# Minibinder design against a hemerythrin domain-containing protein

A leucine lying beside two glycines, with several arginines nearby, marked the largely helical site on the target, a hemerythrin domain-containing protein from a Deltaproteobacteria bacterium.

Target sequence: MRPRLLPTPAAAPSPLQALLDCHERIRRFCGGMLLLCEQPDPDDPRVVNTAERVARYLRVGLALHAQDEDESVTPRLLALALPDELLAALATQQDEHVTIEALRCEVVLGLERVVSHHTALPVVSMGHLTPLLLSHIDAEERLIFPHIPRLPQDEQQAILRELLARRQSP

Starting 83-residue minibinder: MKSLKELSKELKKIADYIKKSGDSKSQIKGVNELFKKVIEKFDTESALEFFLIFLDFHDSLPPEVKKVASEKREKILKSFRKK

Predicted complex (target, then binder):
């Protein structure tokens, strides 16, 4: 019998693929929020378990991904001569990150209360966050991410190294 | 009509098969079996079980298996949103 190979943290072949992998995780946990909105019974152990896992993702994983974009990707794109469409997309991204951060904090707080005290699920804030996140990452993939491969290879590799380093530090 | 307890045991057995399998074709077969059982029950609780099963190990799956798992997740969510 061959031993099962657990992948080491899958080294994405590029920063673009690493960011797309992060967006898959966002879509997955948005699915979790949609399910919580459909069955918001705080006494169901599966609802509480799902709330705990969504809260952890929003607290840690989503915050790390926002840092990837704000600290590693956007500054490098802004250093290029930009088409007007990209500049407008980056401005919209920045505005949406502010709103997403506020909703992220509100949803995390509400979900942590569900876990600790079995209170009502934060269905209103999840209902606002979920469609905003989904439309936000769709726009990034259409309008911003296609420009990442246009960066010099050493800049692309620097982005990837920064993404990986961010996840290795507490 | 299967009870939720019996369905949960079946889903966990299939999840264990997927986790322990060494090849992507067997893993895809497992994902499709899991999806079929969730769709047969077609309620929020079985959708939650599917979601929870994949939260822990989705990122460790081969790309072709991840693609199938994501497609099945989206089909469940679409069917669920229609009610």
């Amino acid at each position: 019998m061959r031993p099962r190979l657990l992948p080491t943290p899958a080294a994405a072949p590029s920063p673009l693929q690493a960011l797309l992998d992060c967006h898959e995780r966002i879509r997955r946990f948005c699915g979790g929020m949609l399910l919580l909105c459909e069955q918001p019974d705080p006494d169901d152990p599966r609802v509480v378990n799902t709330a705990e896992r969504v809260a952890r993702y929003l607290r840690v994983g989503l915050a790390l991904h926002a840092q990837d974009e704000d600290e590693s990707v956007t500054p490098r794109l802004l250093a290029l001569a930009l088409p007007d469409e990209l500049l407008a997309a980056l401005a919209t991204q920045q505005d949406e990150h502010v709103t997403i951060e506020a909703l992220r904090c509100e949803v995390v707080l509400g979900l942590e209360r569900v876990v600790s005290h079995h209170t009502a699920l934060p269905v209103v804030s999840m209902g606002h966050l979920t469609p905003l996140l989904l439309s936000h990452i769709d726009a990034e993939e259409r309008l911003i991410f296609p420009h990442i491969p246009r960066l010099p290879q050493d800049e692309q590799q620097a982005i990837l190294r920064e993404l990986l380093a961010r996840r290795q530090s507490p | 009509m299967k009870s939720l307890k019996e369905l949960s045991k079946e889903l966990k057995k299939i999840a264990d098969y997927i986790k322990k399998s060494g090849d992507s074709k067997s893993q895809i077969k497992g994902v499709n079996e899991l999806f079929k059982k969730v769709i047969e029950k077609f309620d929020t609780e079985s959708a939650l079980e599917f979601f929870l099963i994949f939260l822990d190990f989705h990122d460790s799956l081969p790309p072709e298996v991840k693609k199938v798992a994501s497609e099945k997740r989206e089909k469940i969510l679409k069917s669920f949103r229609k009610k």

The binder met this site with helices 3 and 4, and each trial mutated the best design so far. All structures and outcomes were computed predictions, with no assay behind them.

Trial 1. Threonine 44 to valine and glutamate 45 to lysine were predicted to strengthen binding and were kept. On helix 3, Glu45 had paired with target Arg46 but lay close to the like-charged target Asp44. Lys45 formed a salt bridge with that aspartate, while Val44 kept the contact with target Gln39 and added Glu38. Either the charge reversal or the extra packing could have helped.

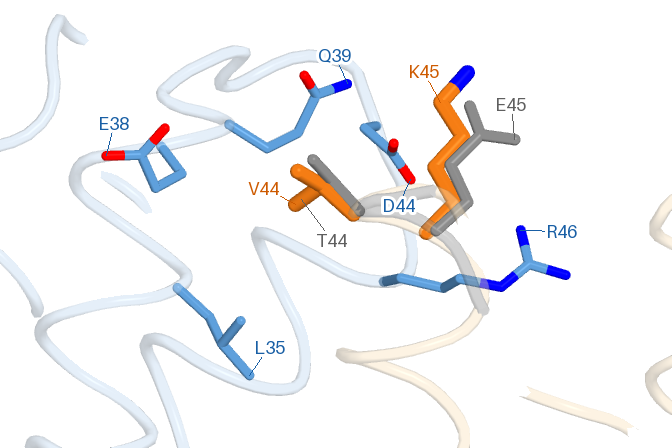
Glutamate 45 to lysine and threonine 44 to valine (old side chains gray, new ones orange), with target Glu38, Gln39, Asp44 and Arg46 in blue. These views use one predicted model apiece and draw its polar contacts as dashes; the description keeps to bonds found in a majority of the models.

Trial 2. Leucine 48 to isoleucine with lysine 66 to leucine was expected to reduce affinity greatly and was discarded. Ile48 in helix 3 no longer reached target Thr50, and binder Asp59 lost its salt bridges to target Arg25 and Arg28. Position 66 had no lasting contact in either form, so a poor fit of the beta-branched isoleucine seemed the likelier cause, though it was not tested alone.

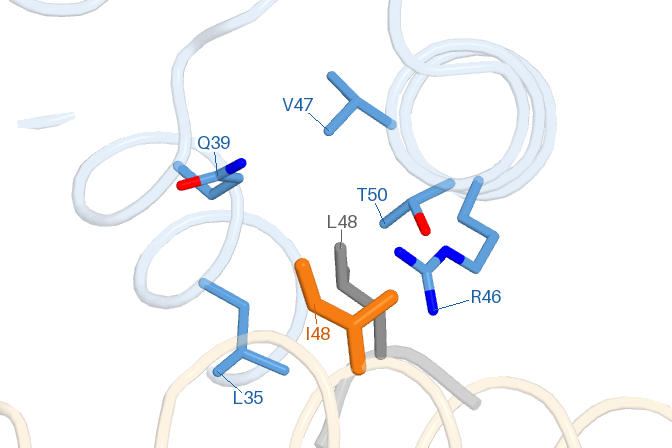
Leucine 48 to isoleucine among target Leu35, Gln39, Arg46 and Thr50.

Trial 3. Leucine 55 to aspartate, made alone, was expected to enhance affinity and was carried forward. The helix 3 leucine had rested against target Phe29 and Arg53. Aspartate gave up Phe29 but added a salt bridge to Arg53, and binder Leu52 gained packing and a backbone hydrogen bond with the same arginine. Pairing with that charge apparently outweighed the lost hydrophobic contact.

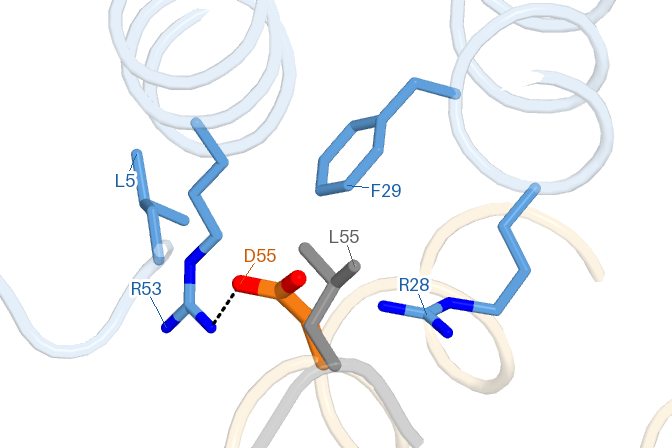
Leucine 55 to aspartate near target Arg28, Phe29 and Arg53.

Trial 4. Serine 46 to leucine, histidine 58 to phenylalanine and leucine 77 to valine were together predicted to be advantageous, and all stayed. In helix 3, Phe58 lost histidine's hydrogen bond to target Arg28 but lay against both Arg28 and Glu24. In helix 4, Val77 held on to target Gly31 and Leu35 and added Leu34. Leu46 made no consistent contact. Broader packing may explain the gain, but no mutation could be credited individually.

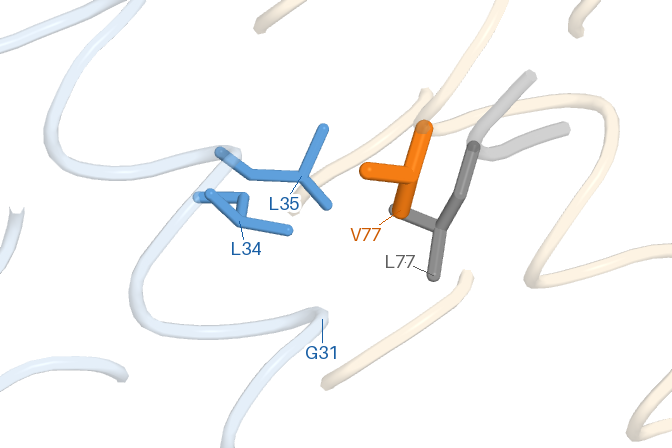
Leucine 77 to valine beside target Gly31, Leu34 and Leu35.

Trial 5. Aspartate 55 to glutamine, serine 70 to arginine and arginine 81 to methionine were predicted to be severely damaging and were dropped. The variant could not be placed reliably on the target, so its contacts were unknown. Plausibly, it suffered from removing the charge that paired with target Arg53 and from crowding an arginine in where Ser70 had hydrogen-bonded to target Glu24.

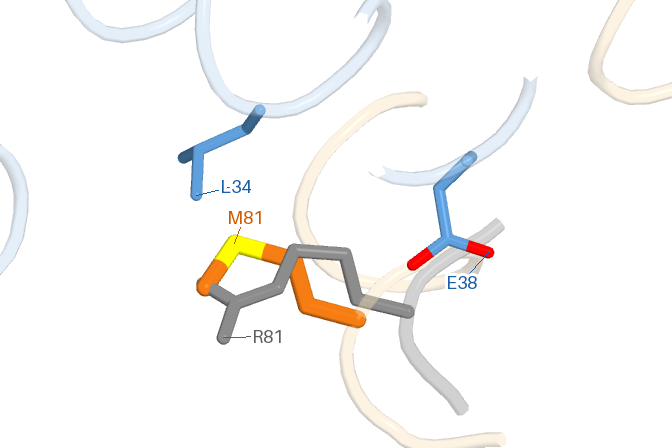
Arginine 81 to methionine near target Leu34 and Glu38, with the variant overlaid on the earlier design's pose.

Trial 6. Lysine 12 to alanine and arginine 73 to phenylalanine were predicted to strengthen binding and entered the best design so far. Arg73 in helix 4 had formed a salt bridge with target Glu24 while leaning on target Arg28. Phe73 gave up the bridge and spread across target Arg28, Gly31 and Leu35, probably because glycine leaves room for a flat ring. Position 12, in helix 1, had no regular contact, making Phe73 the likelier contributor.

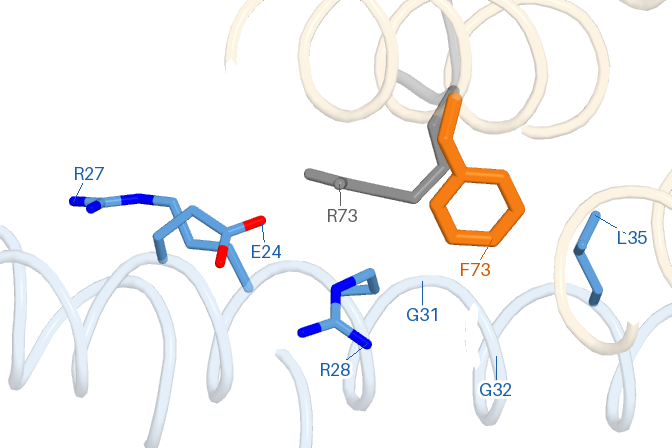
Arginine 73 to phenylalanine with target Glu24, Arg28, Gly31 and Leu35.

Trial 7. Lysine 45 to proline, aspartate 55 to proline and phenylalanine 80 to leucine were predicted to weaken binding sharply and were rejected. Pro55 made a backbone hydrogen bond to target Arg28 in place of aspartate's salt bridges to Arg28 and Arg53. Pro45 touched target Gln39 and Arg46, and position 80 only grazed the target either way. Proline lacks a backbone amide hydrogen, so it may also have distorted helix 3.

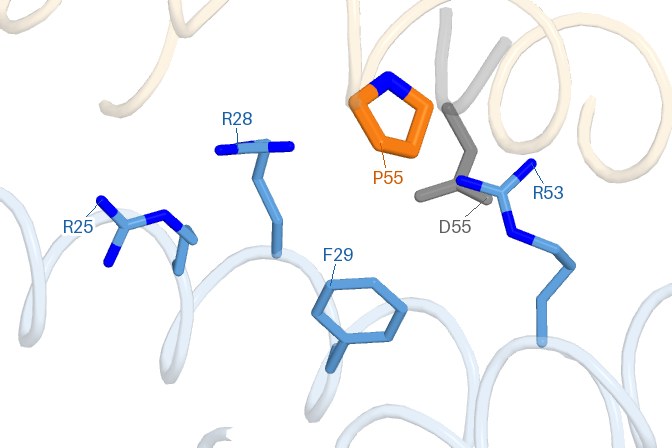
Aspartate 55 to proline near target Arg25, Arg28, Phe29 and Arg53.

Trial 8. Lysine 45 to glutamate with serine 70 to aspartate left predicted affinity about the same, and neither was adopted. Glu45 hydrogen-bonded to the backbone of target Asp41 but sat near Asp44. Asp70 exchanged serine's hydrogen bond to target Glu24 for a salt bridge to Arg28, while remaining close to that glutamate. Each acid thus met both a partner and a like charge, which may have cancelled out.

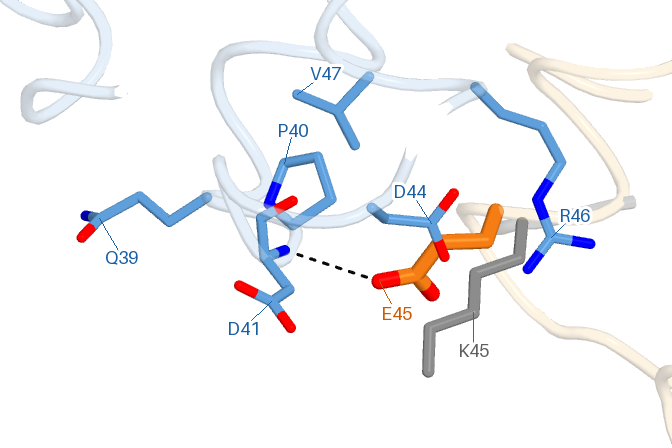
Lysine 45 to glutamate beside target Pro40, Asp41, Asp44 and Arg46.

Trial 9. Aspartate 55 to leucine, phenylalanine 58 to methionine and lysine 83 to arginine were expected to reduce affinity and were set aside. Leu55 regained target Phe29 at the expense of the salt bridges to Arg28 and Arg53, and binder Leu52 also let go of Arg53. Met58 touched target Arg28 but no longer Glu24, and the terminal residue 83 stayed unengaged. The looser hold on the arginines was a plausible cause.

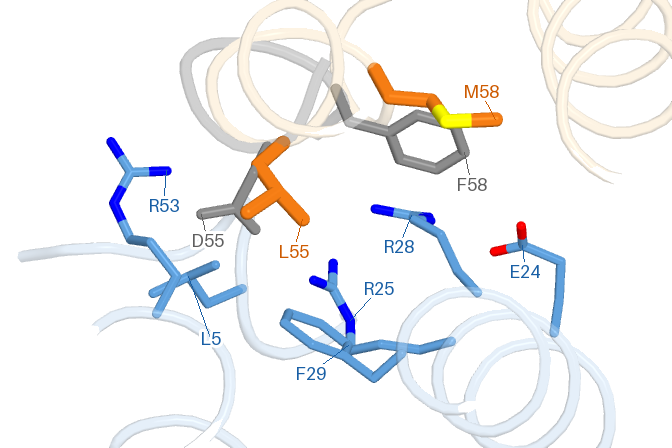
Aspartate 55 to leucine and phenylalanine 58 to methionine with target Glu24, Arg28, Phe29 and Arg53.

Trial 10. Lysine 45 to leucine, glutamate 49 to tyrosine and leucine 52 to phenylalanine were predicted to be highly damaging and went no further. Leu52 had fitted among target Arg46, Asn49, Thr50 and Arg53, whereas Phe52 reached only Arg53. Leu45 and Tyr49 both lay against target Arg46, but the salt bridge from position 49 was gone. The rings may have been too bulky for this stretch of helix 3.

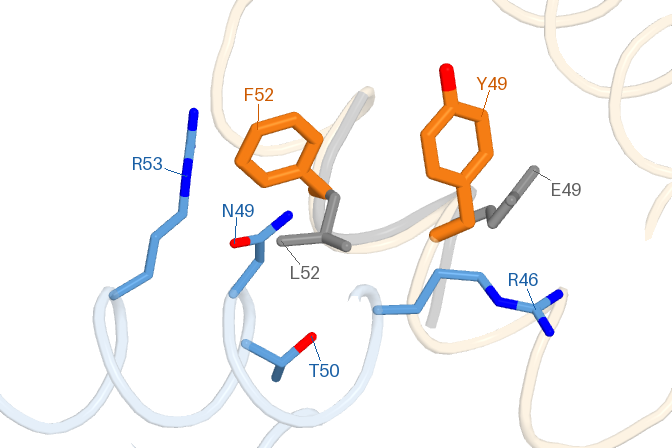
Leucine 52 to phenylalanine and glutamate 49 to tyrosine with target Arg46, Asn49, Thr50 and Arg53.

Trial 11. Lysine 41 to alanine, glutamate 49 to glutamine and serine 70 to aspartate were expected to enhance affinity and were retained. Asp70 again paired with target Arg28 despite the nearby Glu24. Gln49 stayed against target Arg46 without the salt bridge, and position 41 in helix 2 had no stable contact. Binder Val44 traded target Gln39 for Glu38 and Pro40, and binder Leu48 reached target Leu36. Since Asp70 had also appeared in the neutral trial 8, its share of the gain was unclear.

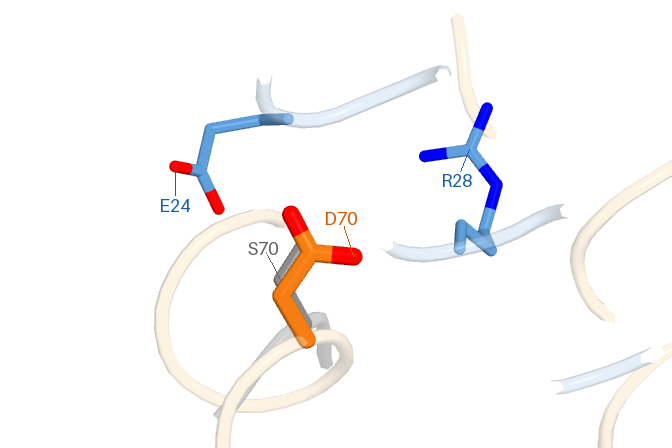
Serine 70 to aspartate beside target Glu24 and Arg28.

Trial 12. Leucine 46 to tyrosine, glutamine 49 to tyrosine and aspartate 59 to tyrosine were predicted to weaken binding and were not kept. Tyr59 in helix 3 replaced a salt bridge to target Arg25 with a hydrogen bond and packing. The other tyrosines met target Arg46 much as their predecessors had, while binder Val44 lost target Glu38 and Pro40. Either the missing charge pair or the lost packing could have been responsible.

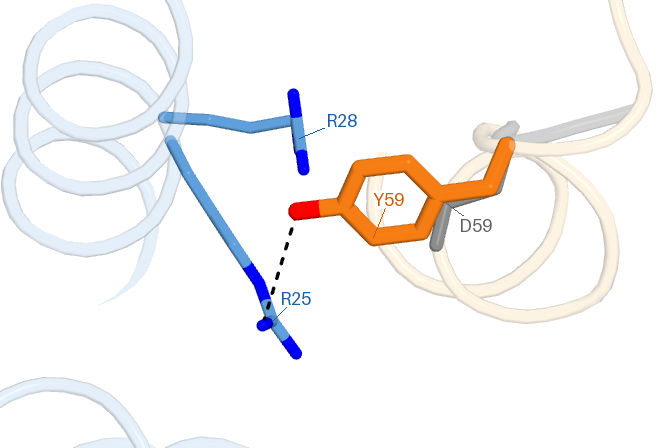
Aspartate 59 to tyrosine near target Arg25 and Arg28.

Trial 13. Leucine 4 to glutamate, aspartate 55 to leucine and arginine 81 to methionine were predicted to be tolerated, without a gain, so the best design so far stood. Glu4 gave helix 1 a salt bridge to target Arg46, and Met81 settled more fully on target Leu34. Leu55 again swapped the bridge to target Arg53 for contact with Phe29. The new contacts may have offset the loss of the aspartate.

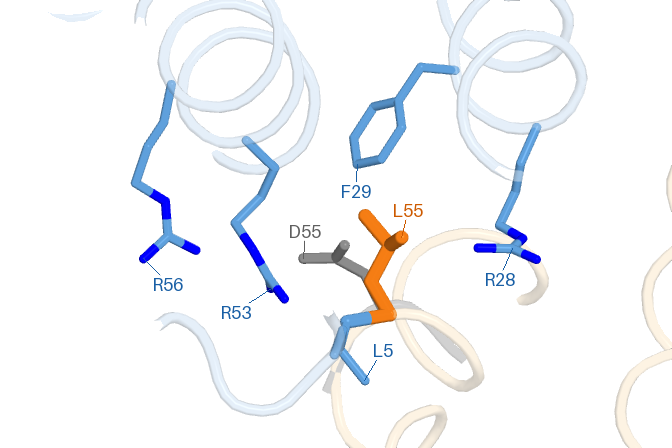
Aspartate 55 to leucine among target Arg28, Phe29, Arg53 and Arg56.

Trial 14. Phenylalanine 42 to glycine was expected to leave affinity essentially unchanged and was not taken up. This residue, in the loop between helices 2 and 3, had no persistent target contact in either form, which probably explains why losing a whole ring mattered so little. Binder Leu52 regained its backbone hydrogen bond to target Arg53 without evident benefit.

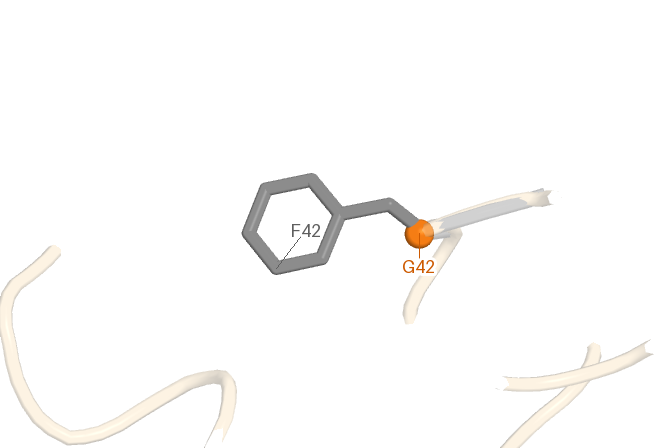
Phenylalanine 42 to glycine, with no target residue near enough to draw.

Trial 15. Lysine 45 to histidine, aspartate 55 to histidine and phenylalanine 73 to aspartate were predicted to weaken binding drastically and were abandoned. No trustworthy arrangement of the complex emerged, so only the old contacts offered clues. The mutations removed the acid paired with target Arg53 and put a charge where a ring had covered target Gly31 and Leu35, either of which might have been costly.

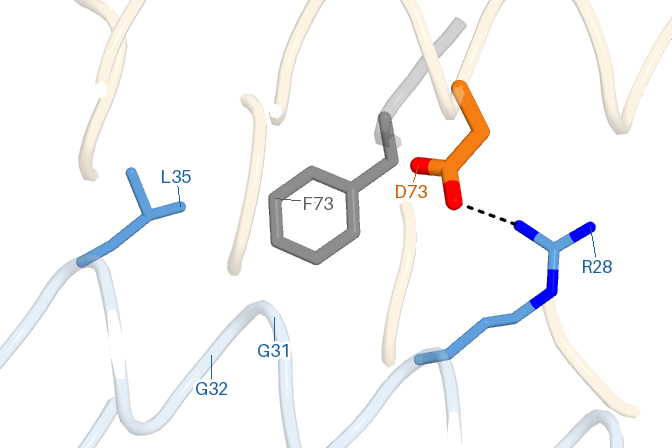
Phenylalanine 73 to aspartate with target Arg28, Gly31, Gly32 and Leu35.

Trial 16. Leucine 4 to aspartate and phenylalanine 80 to isoleucine were predicted to be neutral and were left out. Ile80 in helix 4 covered target Leu35 and Glu38 as phenylalanine had, suggesting that a ring was not essential there. New salt bridges joined binder Asp4 to target Arg46 and binder Lys45 to target Asp44, but brought no net gain.

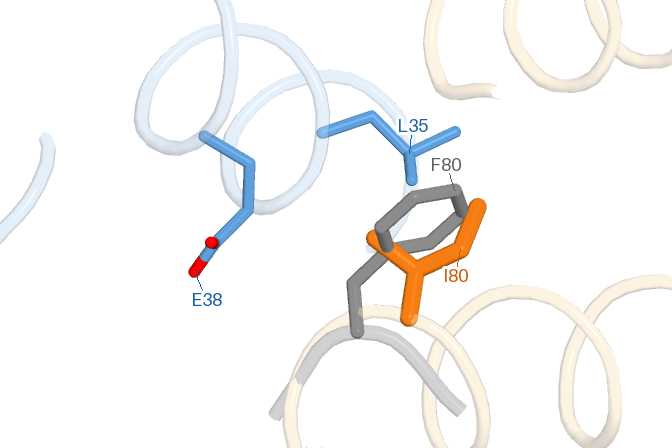
Phenylalanine 80 to isoleucine beside target Leu35 and Glu38.

Trial 17. Leucine 4 to aspartate, this time with phenylalanine 35 to lysine, made little difference to predicted binding, and the pair was not retained. Unlike leucine, Asp4 reached target Arg46, but it also approached target Asp44, whose repulsion may have balanced the salt bridge. Binder position 35, in helix 2, made no sustained contact before or after.

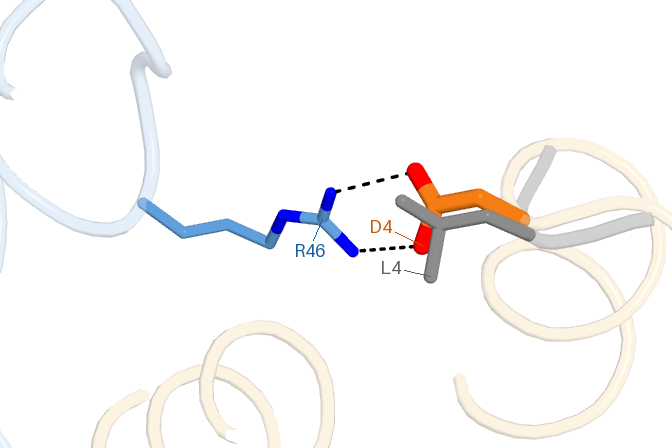
Leucine 4 to aspartate near target Arg46.

Trial 18. Leucine 4 to glutamate, lysine 45 to glutamate and phenylalanine 80 to isoleucine were predicted to be tolerated but no better, and were not carried forward. Glu4 paired with target Arg46, and Glu45 hydrogen-bonded to the backbone of target Asp41 beside the like-charged Asp44. Ile80 kept target Leu35 but lost Glu38, which paired with binder Arg81. Gains and losses seemed to even out.

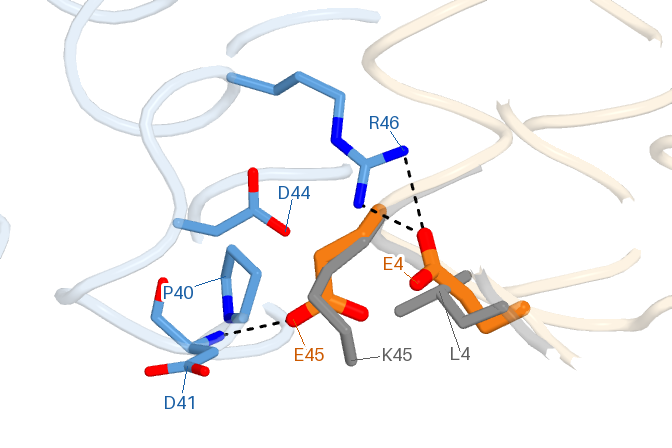
Lysine 45 to glutamate and leucine 4 to glutamate with target Pro40, Asp41, Asp44 and Arg46.

The best design overall came from trial 11 and included the mutations from trials 1, 3, 4 and 6. Its interface was confidently modelled, and it was predicted to bind far more strongly than the starting design.

Final sequence: MKSLKELSKELAKIADYIKKSGDSKSQIKGVNELFKKVIEAFDVKLALQFFLIFDDFFDSLPPEVKKVADEKFEKIVKSFRKK

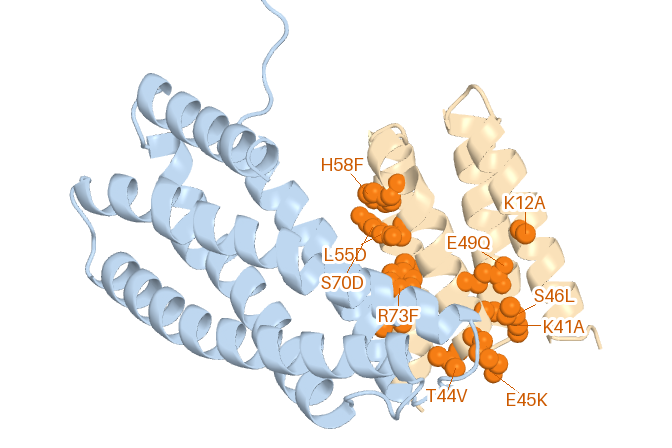
The whole final complex, with the target pale blue, the binder pale orange and side chains that differ from the start as orange spheres.

The predictions favored a hydrophobic core bordered by acids facing the target's arginines. On helix 3, binder Leu48, Phe51 and Leu52 covered the surface around target Gly32, Leu35 and Thr50, though Phe51 was never varied. On helix 4, Phe73 and Val77 supplied a ring and a compact nonpolar side chain over target Gly31 and Leu35, while position 80 accepted phenylalanine or isoleucine. At the border, binder Asp55 and Asp56 paired with target Arg53, Asp59 with target Arg25, and Asp70 with target Arg28, on which binder Phe58 also rested. Only Asp55 showed its benefit in isolation, and leucine there was tolerated in one combination.

The predictions disfavored variants with prolines in helix 3, isoleucine at 48, aromatic rings at 49, 52 or 59, arginine at 70 or aspartate at 73, although each came with other mutations. Most variants that gave up Asp55 also fared worse, and extra salt bridges from position 4 to target Arg46 brought no clear predicted gain.